The target is proteasome assembly chaperone 3 from Ostreococcus.

Target sequence: MFPPRSGACACEIASVHTEFLITEYTDRVLVVATQIGKLGTVYHLRRDVPGELSLQRADADALADDEGLARCETLIGRRDDATLDACARRIGEVLFARGLEKPIVCALGLRSGCGLEAKRAVASTAIERASELLGIAQ

Starting minibinder sequence: RRRARLYPFSGPDGTELYAVADRDDERQLFLERLPDGRALVIRFDPESGELVREEISEEEFEAEIRRYFQ

In silico complex, binder last:
């Protein structure tokens, strides 16, 4: 089967209907989680450069503060939402730690009332669904 | 002011993925071009309330692309 593998599901997170879509391409993975009928903010997540001090790059201070192995760039949407940024970085960090070597395009469309705990649940669900599709260990 | 953004993500033999949004983020979608030439869209369907991934015609794909680059 050469078409990209794709899986979709929906669940309630903090009593809000949330749609997930994961698609694996040859050279990247798409992760979508939305509560608002829009893609929301679209991030490009990359595994950090393997060098010991790659965190010293131009944007490295923000990444170093997050303690993650993920570089995160906002492609579409607002760039001033730190907790949403952290949600996306968490998805990338965990998937990269589990062995994903492909970059991720991550779209998060969460409602304005989505608190930190709900964002954590969104990230956890996205991580588990992506891991299942990709066949990578928890 | 930019009407849309198009971010092509492709590998040598992979599906082309386009992340597309208008200036106000009111219309957002992904467009896919599969290696066999088929075109797909990923969008929220307001009628069903579901996120859908479905095949579209070449004319529809071109219309979506043109909409964002007028």
């Amino acid at each position: 089967m050469f078409p990209p593998r794709s899986g979709a599901c929906a669940c309630e997170i903090a009593s809000v209907h949330t749609e997930f879509l994961i698609t694996e391409y040859t050279d990247r993975v798409l992760v979508v989680a939305t509560q608002i009928g829009k893609l929301g903010t679209v991030y490009h997540l990359r595994r950090d450069v393997p060098g010991e001090l790659s965190l010293q790059r131009a944007d490295a201070d923000a990444l170093a503060d997050d303690e993650g192995l993920a570089r995160c760039e906002t492609l579409i949407g607002r760039r001033d939402d730190a907790t949403l940024d952290a949600c996306a970085r968490r998805i990338g960090e965990v998937l990269f730690a589990r062995g994903l070597e492909k970059p991720i395009v991550c779209a998060l469309g969460l409602r304005s009332g989505c608190g930190l705990e709900a964002k954590r649940a969104v990230a956890s669900t996205a991580i588990e669904r992506a891991s299942e599709l990709l066949g990578i260990a928890q | 002011r930019r009407r849309a953004r198009l971010y092509p993500f492709s590998g040598p033999d992979g599906t082309e993925l386009y992340a597309v949004a208008d200036r106000d983020d009111e219309r957002q979608l992904f467009l896919e071009r599969l290696p066999d030439g088929r075109a797909l869209v990923i969008r929220f369907d307001p009628e069903s309330g579901e996120l859908v991934r479905e095949e579209i015609s070449e004319e529809e794909f071109e219309a979506e692309i043109r909409r964002y680059f007028q």

All structures and effects on binding described here are computational predictions rather than measurements.

## Candidate 1: L17R+F44L

In the starting binder, the first parent, Leu17 on strand 2 rests against target Tyr25, Arg28 and Val105, and Phe44 on strand 4 meets target Gly37. The double mutant underperforms in silico and is discarded. No reliable pose emerges. An arginine near target Arg28 could be repelled, but the mutations are not tested separately.

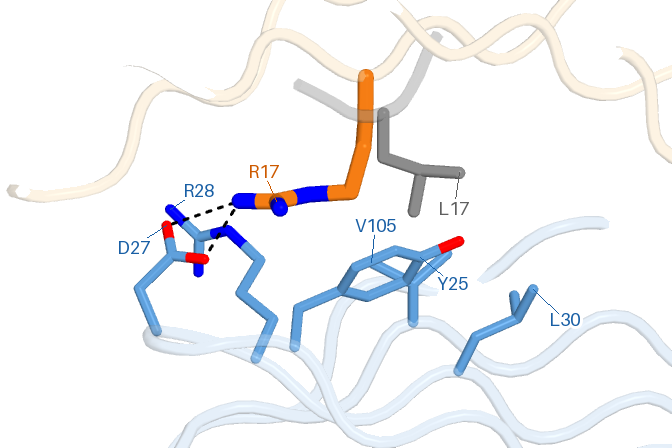
L17R near target Tyr25, Arg28 and Val105, with the old side chain gray, the new one orange and target residues blue. Each close-up shows one of several predicted models, with close polar atoms joined by dashes; the text counts only contacts that most of the models share.

## Candidate 2: L51K

Binder Leu51, on strand 5, makes a backbone hydrogen bond to target Glu19 and lies against Glu19, Leu21 and Val32. With lysine here, the candidate underperforms the parent in silico. Its placement is uncertain, though a charged amine probably suits this largely nonpolar patch poorly.

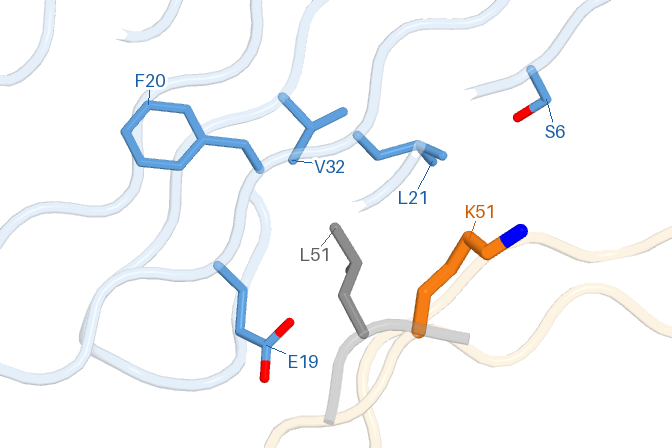
L51K beside target Glu19, Leu21 and Val32.

## Candidate 3: L51A

The same leucine, in contact with target Glu19, Leu21 and Val32, is now shortened to alanine. This candidate also underperforms in silico and has no dependable pose. Since alanine adds no charge, the position seems to need nonpolar bulk as well as neutrality.

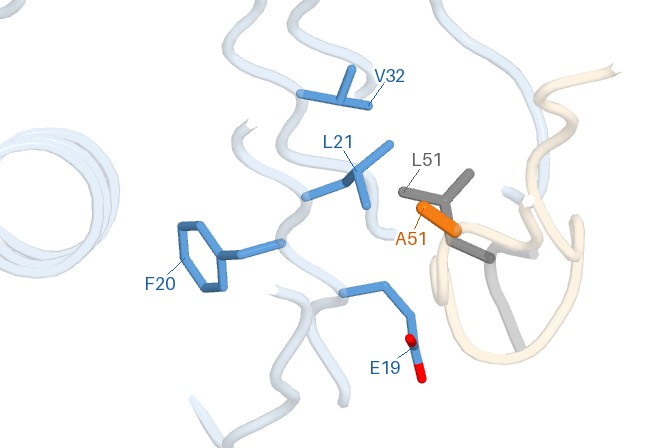
L51A laid onto the parent's pose, near target Glu19, Leu21 and Val32.

## Candidate 4: S10V

Ser10, on binder strand 1, only grazes target Asp27 and Arg28. The valine variant outperforms in silico and becomes the parent.

Val10 itself hardly reaches target Asp27. Binder Pro12 gains contact with that aspartate and Leu51 with target Thr34, while hydrogen bonds from binder Arg5, Phe9 and Gly11 disappear. These exchanges do not clearly explain the gain; valine's preference for β-structure may steady the strand.

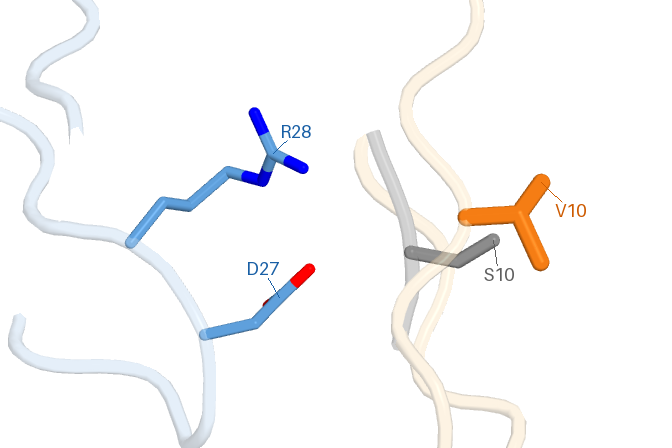
S10V next to target Asp27 and Arg28.

## Candidate 5: D25E+E32P+L34F

Along binder strand 3, Asp25 brushes target Lys38, Glu32 lies against and hydrogen-bonds to target Tyr25, and Leu34 contacts target Pro4. In silico, the combination underperforms by a wide margin. It cannot be placed with confidence. Proline is a plausible culprit, since it disrupts strands and cannot make glutamate's side-chain hydrogen bond, but its effect is not isolated.

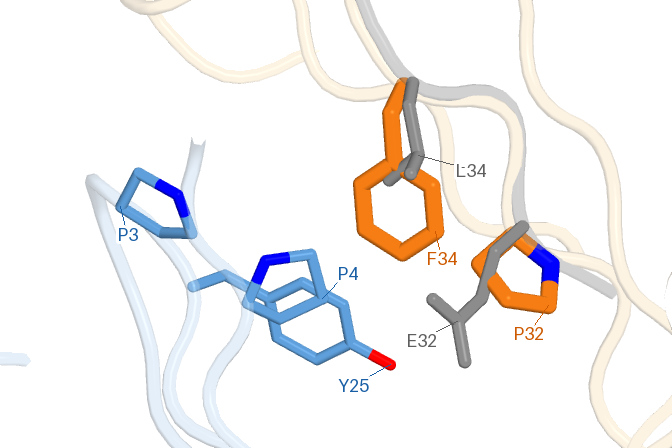
L34F and E32P laid onto the parent's pose, near target Pro3, Pro4 and Tyr25.

## Candidate 6: I42L

Binder Ile42, on strand 4, sits against target Leu21. Its isomer leucine underperforms in silico. Leu42 keeps that contact, while binder Leu51 loses its packing against target Glu19, Phe44 reaches target Thr34 and Lys38, and Gly11 regains its hydrogen bond to target Asp27. The contacts give no clear verdict, but isoleucine's shape may fit this strand position better.

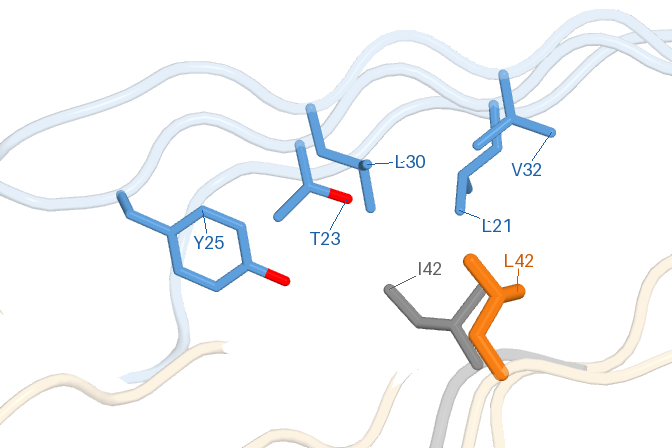
I42L among target Leu21, Thr23 and Leu30.

## Candidate 7: V20R+E50R+L51R

Arginine replaces binder Val20, which skims target Leu39 and Ile76; Glu50, which skims target Glu19; and Leu51, which nestles among target Glu19, Phe20, Leu21, Val32 and Thr34. The result underperforms severely in silico, with no trustworthy pose. Losing Leu51 probably contributes, given the earlier single mutations, although the other arginines may add to the cost.

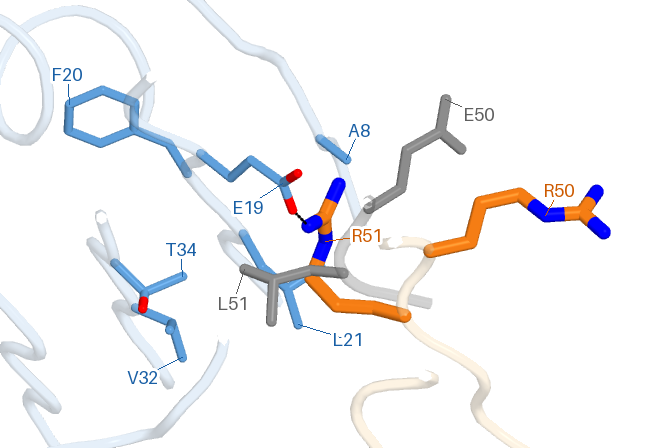
L51R and E50R near target Glu19, Leu21 and Val32.

## Candidate 8: F44V+S48A

Binder Phe44 lies against target Gly37, whereas the loop residue Ser48 has no lasting contact with the target. This pair greatly outperforms the parent in silico, and both mutations are carried forward.

Val44 touches target Lys38 as well as Gly37, and Ala48 stays out of the interface. A compact, strand-favoring valine may sit more easily against this target loop, or alanine may alter the binder's own loop. So small a contact change does not settle which matters.

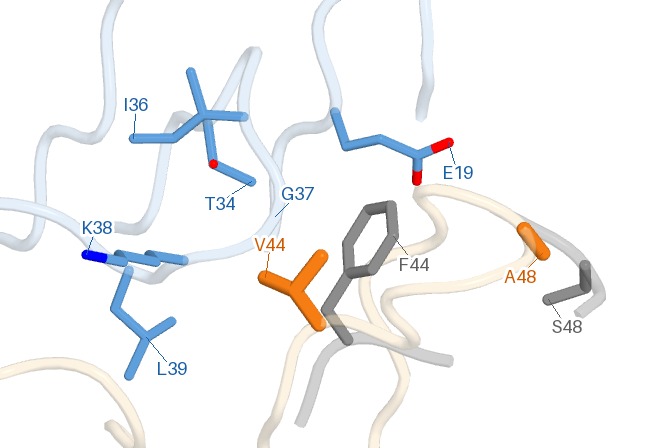
F44V and S48A with target Glu19, Gly37 and Lys38.

## Candidate 9: P12T+Q28E

Pro12, in a binder loop, contacts target Asp27. Gln28, on strand 3, lies along target Lys38, Leu39 and Gly40 and hydrogen-bonds to the backbone of the last two. Mutating both gives a candidate that strongly underperforms in silico.

Thr12 forms a backbone hydrogen bond to target Asp27. Glu28 keeps the hydrogen bonds but loses packing against target Gly40, and binder Arg5 approaches the like-charged target Arg79. That repulsion, or the cost of holding a carboxylate against the target backbone, may be responsible.

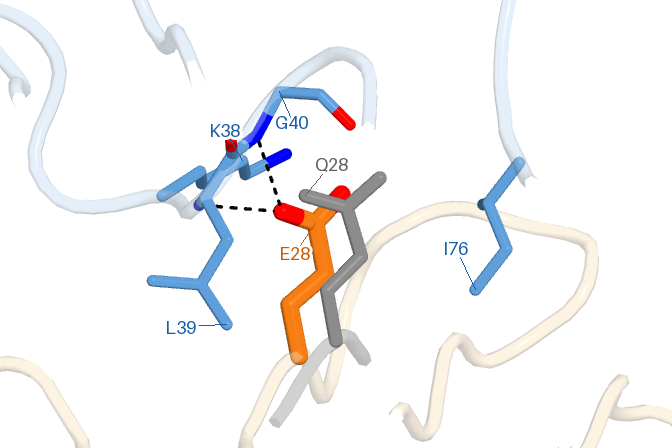
Q28E beside target Lys38, Leu39 and Gly40.

## Candidate 10: E32K+R53P

Binder Glu32 hydrogen-bonds to target Tyr25, and Arg53 on strand 5 leans on target Ser6. The candidate underperforms heavily in silico, and its binding mode is unresolved. Charge reversal could remove the tyrosine's hydrogen-bond partner, while proline could distort the strand carrying binder Leu51.

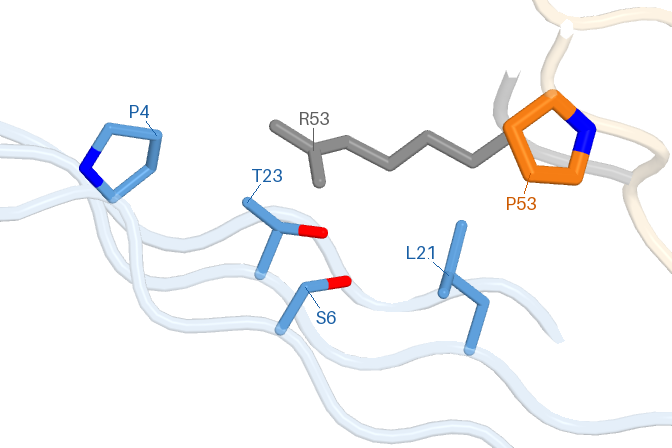
R53P laid onto the parent's pose, near target Ser6, Leu21 and Thr23.

## Candidate 11: E32D+I42Y

Binder Glu32, the partner of target Tyr25, is shortened, and Ile42, which meets target Leu21, becomes aromatic. In silico, this pair underperforms by a large amount. No convincing pose is found. Aspartate may fall short of target Tyr25, or the new ring may crowd the surface around target Leu21.

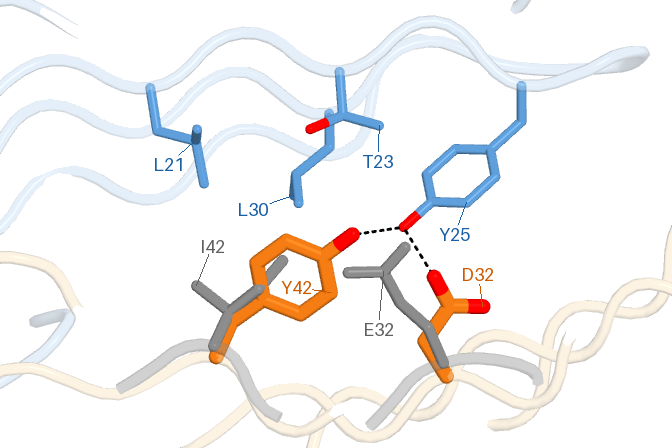
I42Y and E32D near target Leu21, Thr23 and Tyr25.

## Candidate 12: L51K

Lysine is tried in the current parent, where Leu51 makes its backbone hydrogen bond to target Glu19 and contacts Glu19, Leu21, Val32 and Thr34. Here the mutation underperforms sharply in silico, again without a reliable pose. The intervening gains apparently leave the need for a nonpolar side chain intact.

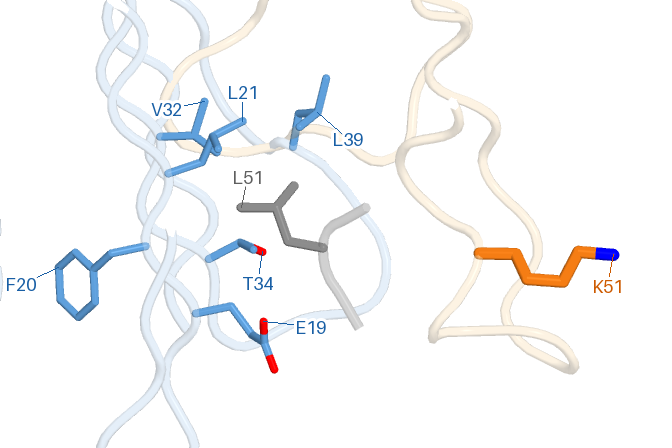
L51K laid onto the parent's pose, among target Glu19, Leu21, Val32 and Thr34.

## Candidate 13: F30P

Phe30, on binder strand 3, covers a hydrophobic patch formed by target Leu30, Leu39, Val42, Val105 and Ala107. With proline in its place, the candidate greatly underperforms in silico and cannot be confidently positioned. Proline removes both the aromatic ring and a backbone amide hydrogen, so lost packing and a damaged strand are both likely causes.

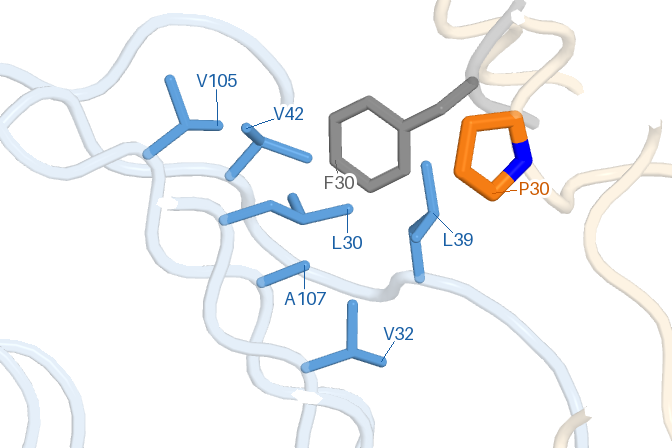
F30P facing target Leu30, Leu39, Val42, Val105 and Ala107.

## Candidate 14: Y7V+R27A+V52A

Tyr7, on binder strand 1, contacts target Leu75 and Ile76 and hydrogen-bonds to the Leu75 backbone. Arg27 on strand 3 and Val52 on strand 5 make no persistent target contact. The triple mutant outperforms in silico and becomes the parent.

Val7 retains contact with target Ile76, and Ala52 just reaches target Leu21. Ala27 touches target Leu39 and Ile76 and forms backbone-to-backbone hydrogen bonds with Leu39 and Gly40. Binder Asp22 gains a salt bridge to target Lys38, and Asp25 shifts its hydrogen bonding from that lysine to target Gly77. Binder Phe9 and Leu17 lose contact with target His44 and Val105, respectively. Closer main-chain pairing plausibly outweighs these losses, though no single mutation can be credited.

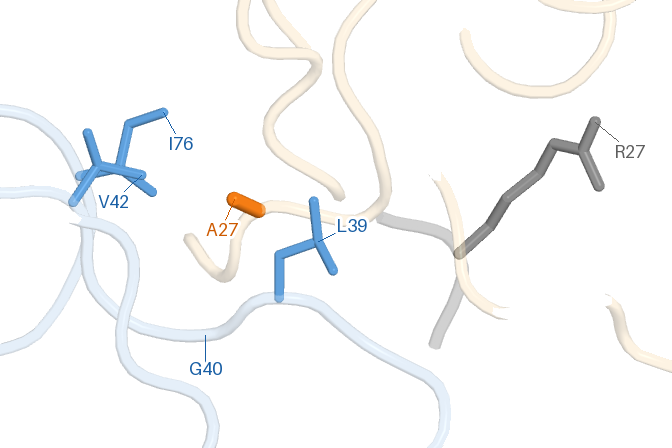
R27A with the old binder laid onto the new pose, near target Leu39, Gly40 and Ile76.

## Candidate 15: R23E+I42V+E50R

In the binder, loop residue Arg23 has no stable target contact, Ile42 meets target Leu21, and Glu50 grazes target Glu19. Together the mutations underperform in silico. Val42 still meets the leucine, and Arg50 forms a salt bridge with the glutamate. Binder Phe9 and Glu26 gain contacts, while Gln28 leaves target Lys38. These mostly favorable changes do not account for the decline.

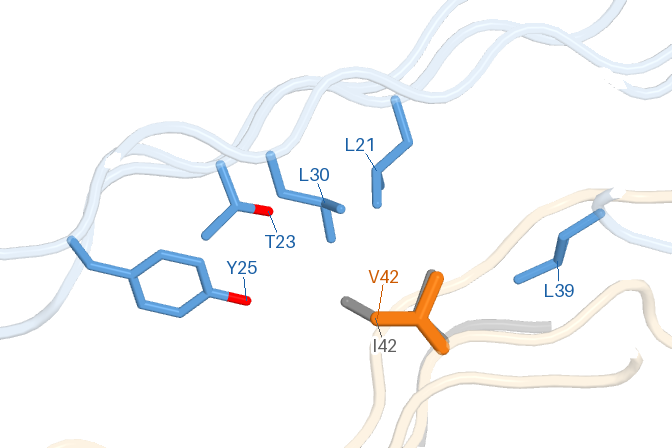
I42V near target Leu21, Leu30 and Leu39.

## Candidate 16: P8H+L29M+E50R

Binder Pro8, on strand 1, does not steadily engage the target, while Leu29 and Glu50 lightly touch target Leu39 and Glu19, respectively. The candidate roughly matches the parent in silico and is not adopted. Contacts are essentially unchanged, consistent with these positions being peripheral.

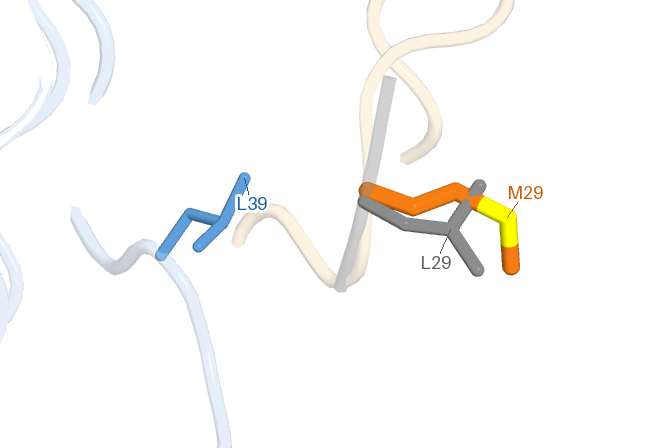
L29M beside target Leu39.

## Candidate 17: E50R

Binder Glu50, in marginal contact with target Glu19, is now mutated alone. Arginine underperforms in silico. Despite its complementary charge, it only brushes Glu19 and forms no salt bridge, while binder Glu26 gains contact with target Gly40. The interface offers no evident reason for the loss.

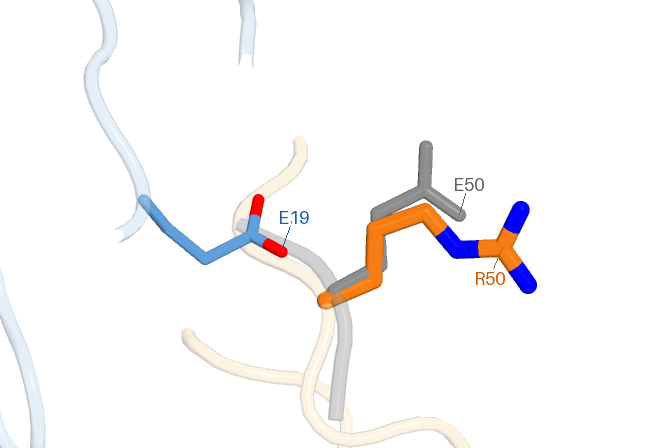
E50R next to target Glu19.

## Candidate 18: I42V

This single mutation trims one carbon from binder Ile42, the neighbor of target Leu21. In silico, the shorter side chain underperforms. Val42 makes only glancing contact with target Leu21, Leu30 and Leu39, although binder Leu17 and Glu26 pick up target Val105 and Gly40, respectively. Taken with I42L, this suggests that both the length and the branching of isoleucine matter.

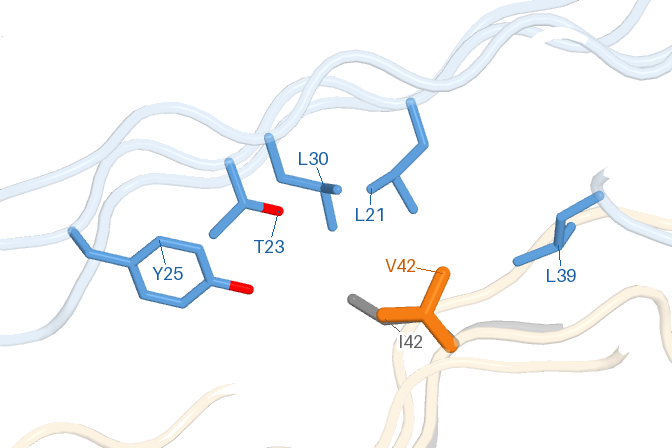
I42V with target Leu21, Thr23, Leu30 and Leu39.

## Candidate 19: P12T+Q28E+E50R

In this parent, Pro12 contacts target Asp27, Gln28 contacts only target Lys38, and Glu50 skims target Glu19. The candidate performs about on par in silico, and the parent is retained.

Thr12 lies against target Asp27 and hydrogen-bonds to it through backbone and side chain, and binder Val10 gains a backbone hydrogen bond to target Arg28. Glu28 and Arg50 scarcely reach target Leu39 and Glu19. P12T+Q28E may be better tolerated than in candidate 9 because Ala27 has taken over the hydrogen bonds once made by Gln28, although E50R complicates the comparison.

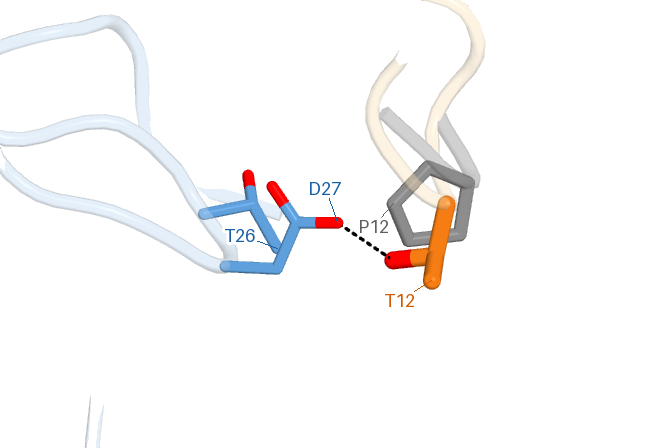
P12T beside target Thr26 and Asp27.

## The resulting design

Candidate 14 is the best overall. It carries Y7V+S10V+R27A+F44V+S48A+V52A, far outperforms the starting binder in silico, and has a confidently predicted interface.

Final sequence: RRRARLVPFVGPDGTELYAVADRDDEAQLFLERLPDGRALVIRVDPEAGELAREEISEEEFEAEIRRYFQ

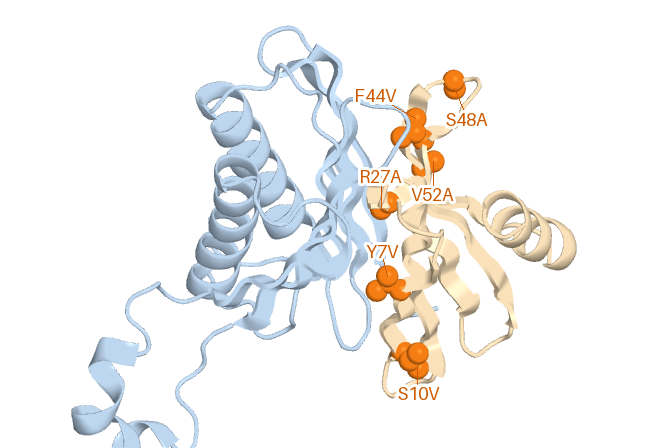
The final complex, with the target pale blue, the binder pale orange and side chains that differ from the start as orange spheres.

## What the predictions favor

The predictions favor a binder whose strands present closely fitted nonpolar side chains to the target's sheet. Binder Phe30 supplies an aromatic ring for the patch around target Leu30, Leu39 and Val105. Position 51 prefers leucine to lysine or alanine against target Leu21 and Val32, and position 42 prefers isoleucine even to leucine or valine.

Around this core, the best model pairs binder Glu32 with target Tyr25, and binder Asp22, Asp24 and Glu26 with target Lys38. The binder backbone bonds to target Leu39 and Gly40 at Ala27, and to target Gly77 at Asp25. Valine is favored at binder position 10, whereas valines at 7 and 44 and alanines at 27, 48 and 52 are supported only in combination.

The predictions argue against proline at strand position 30, charge or lost bulk at 51, and a lone arginine substitution at 50. Replacing Glu32, or placing arginine at 17 or proline at 53, also appears unfavorable, though each is tested only alongside other mutations.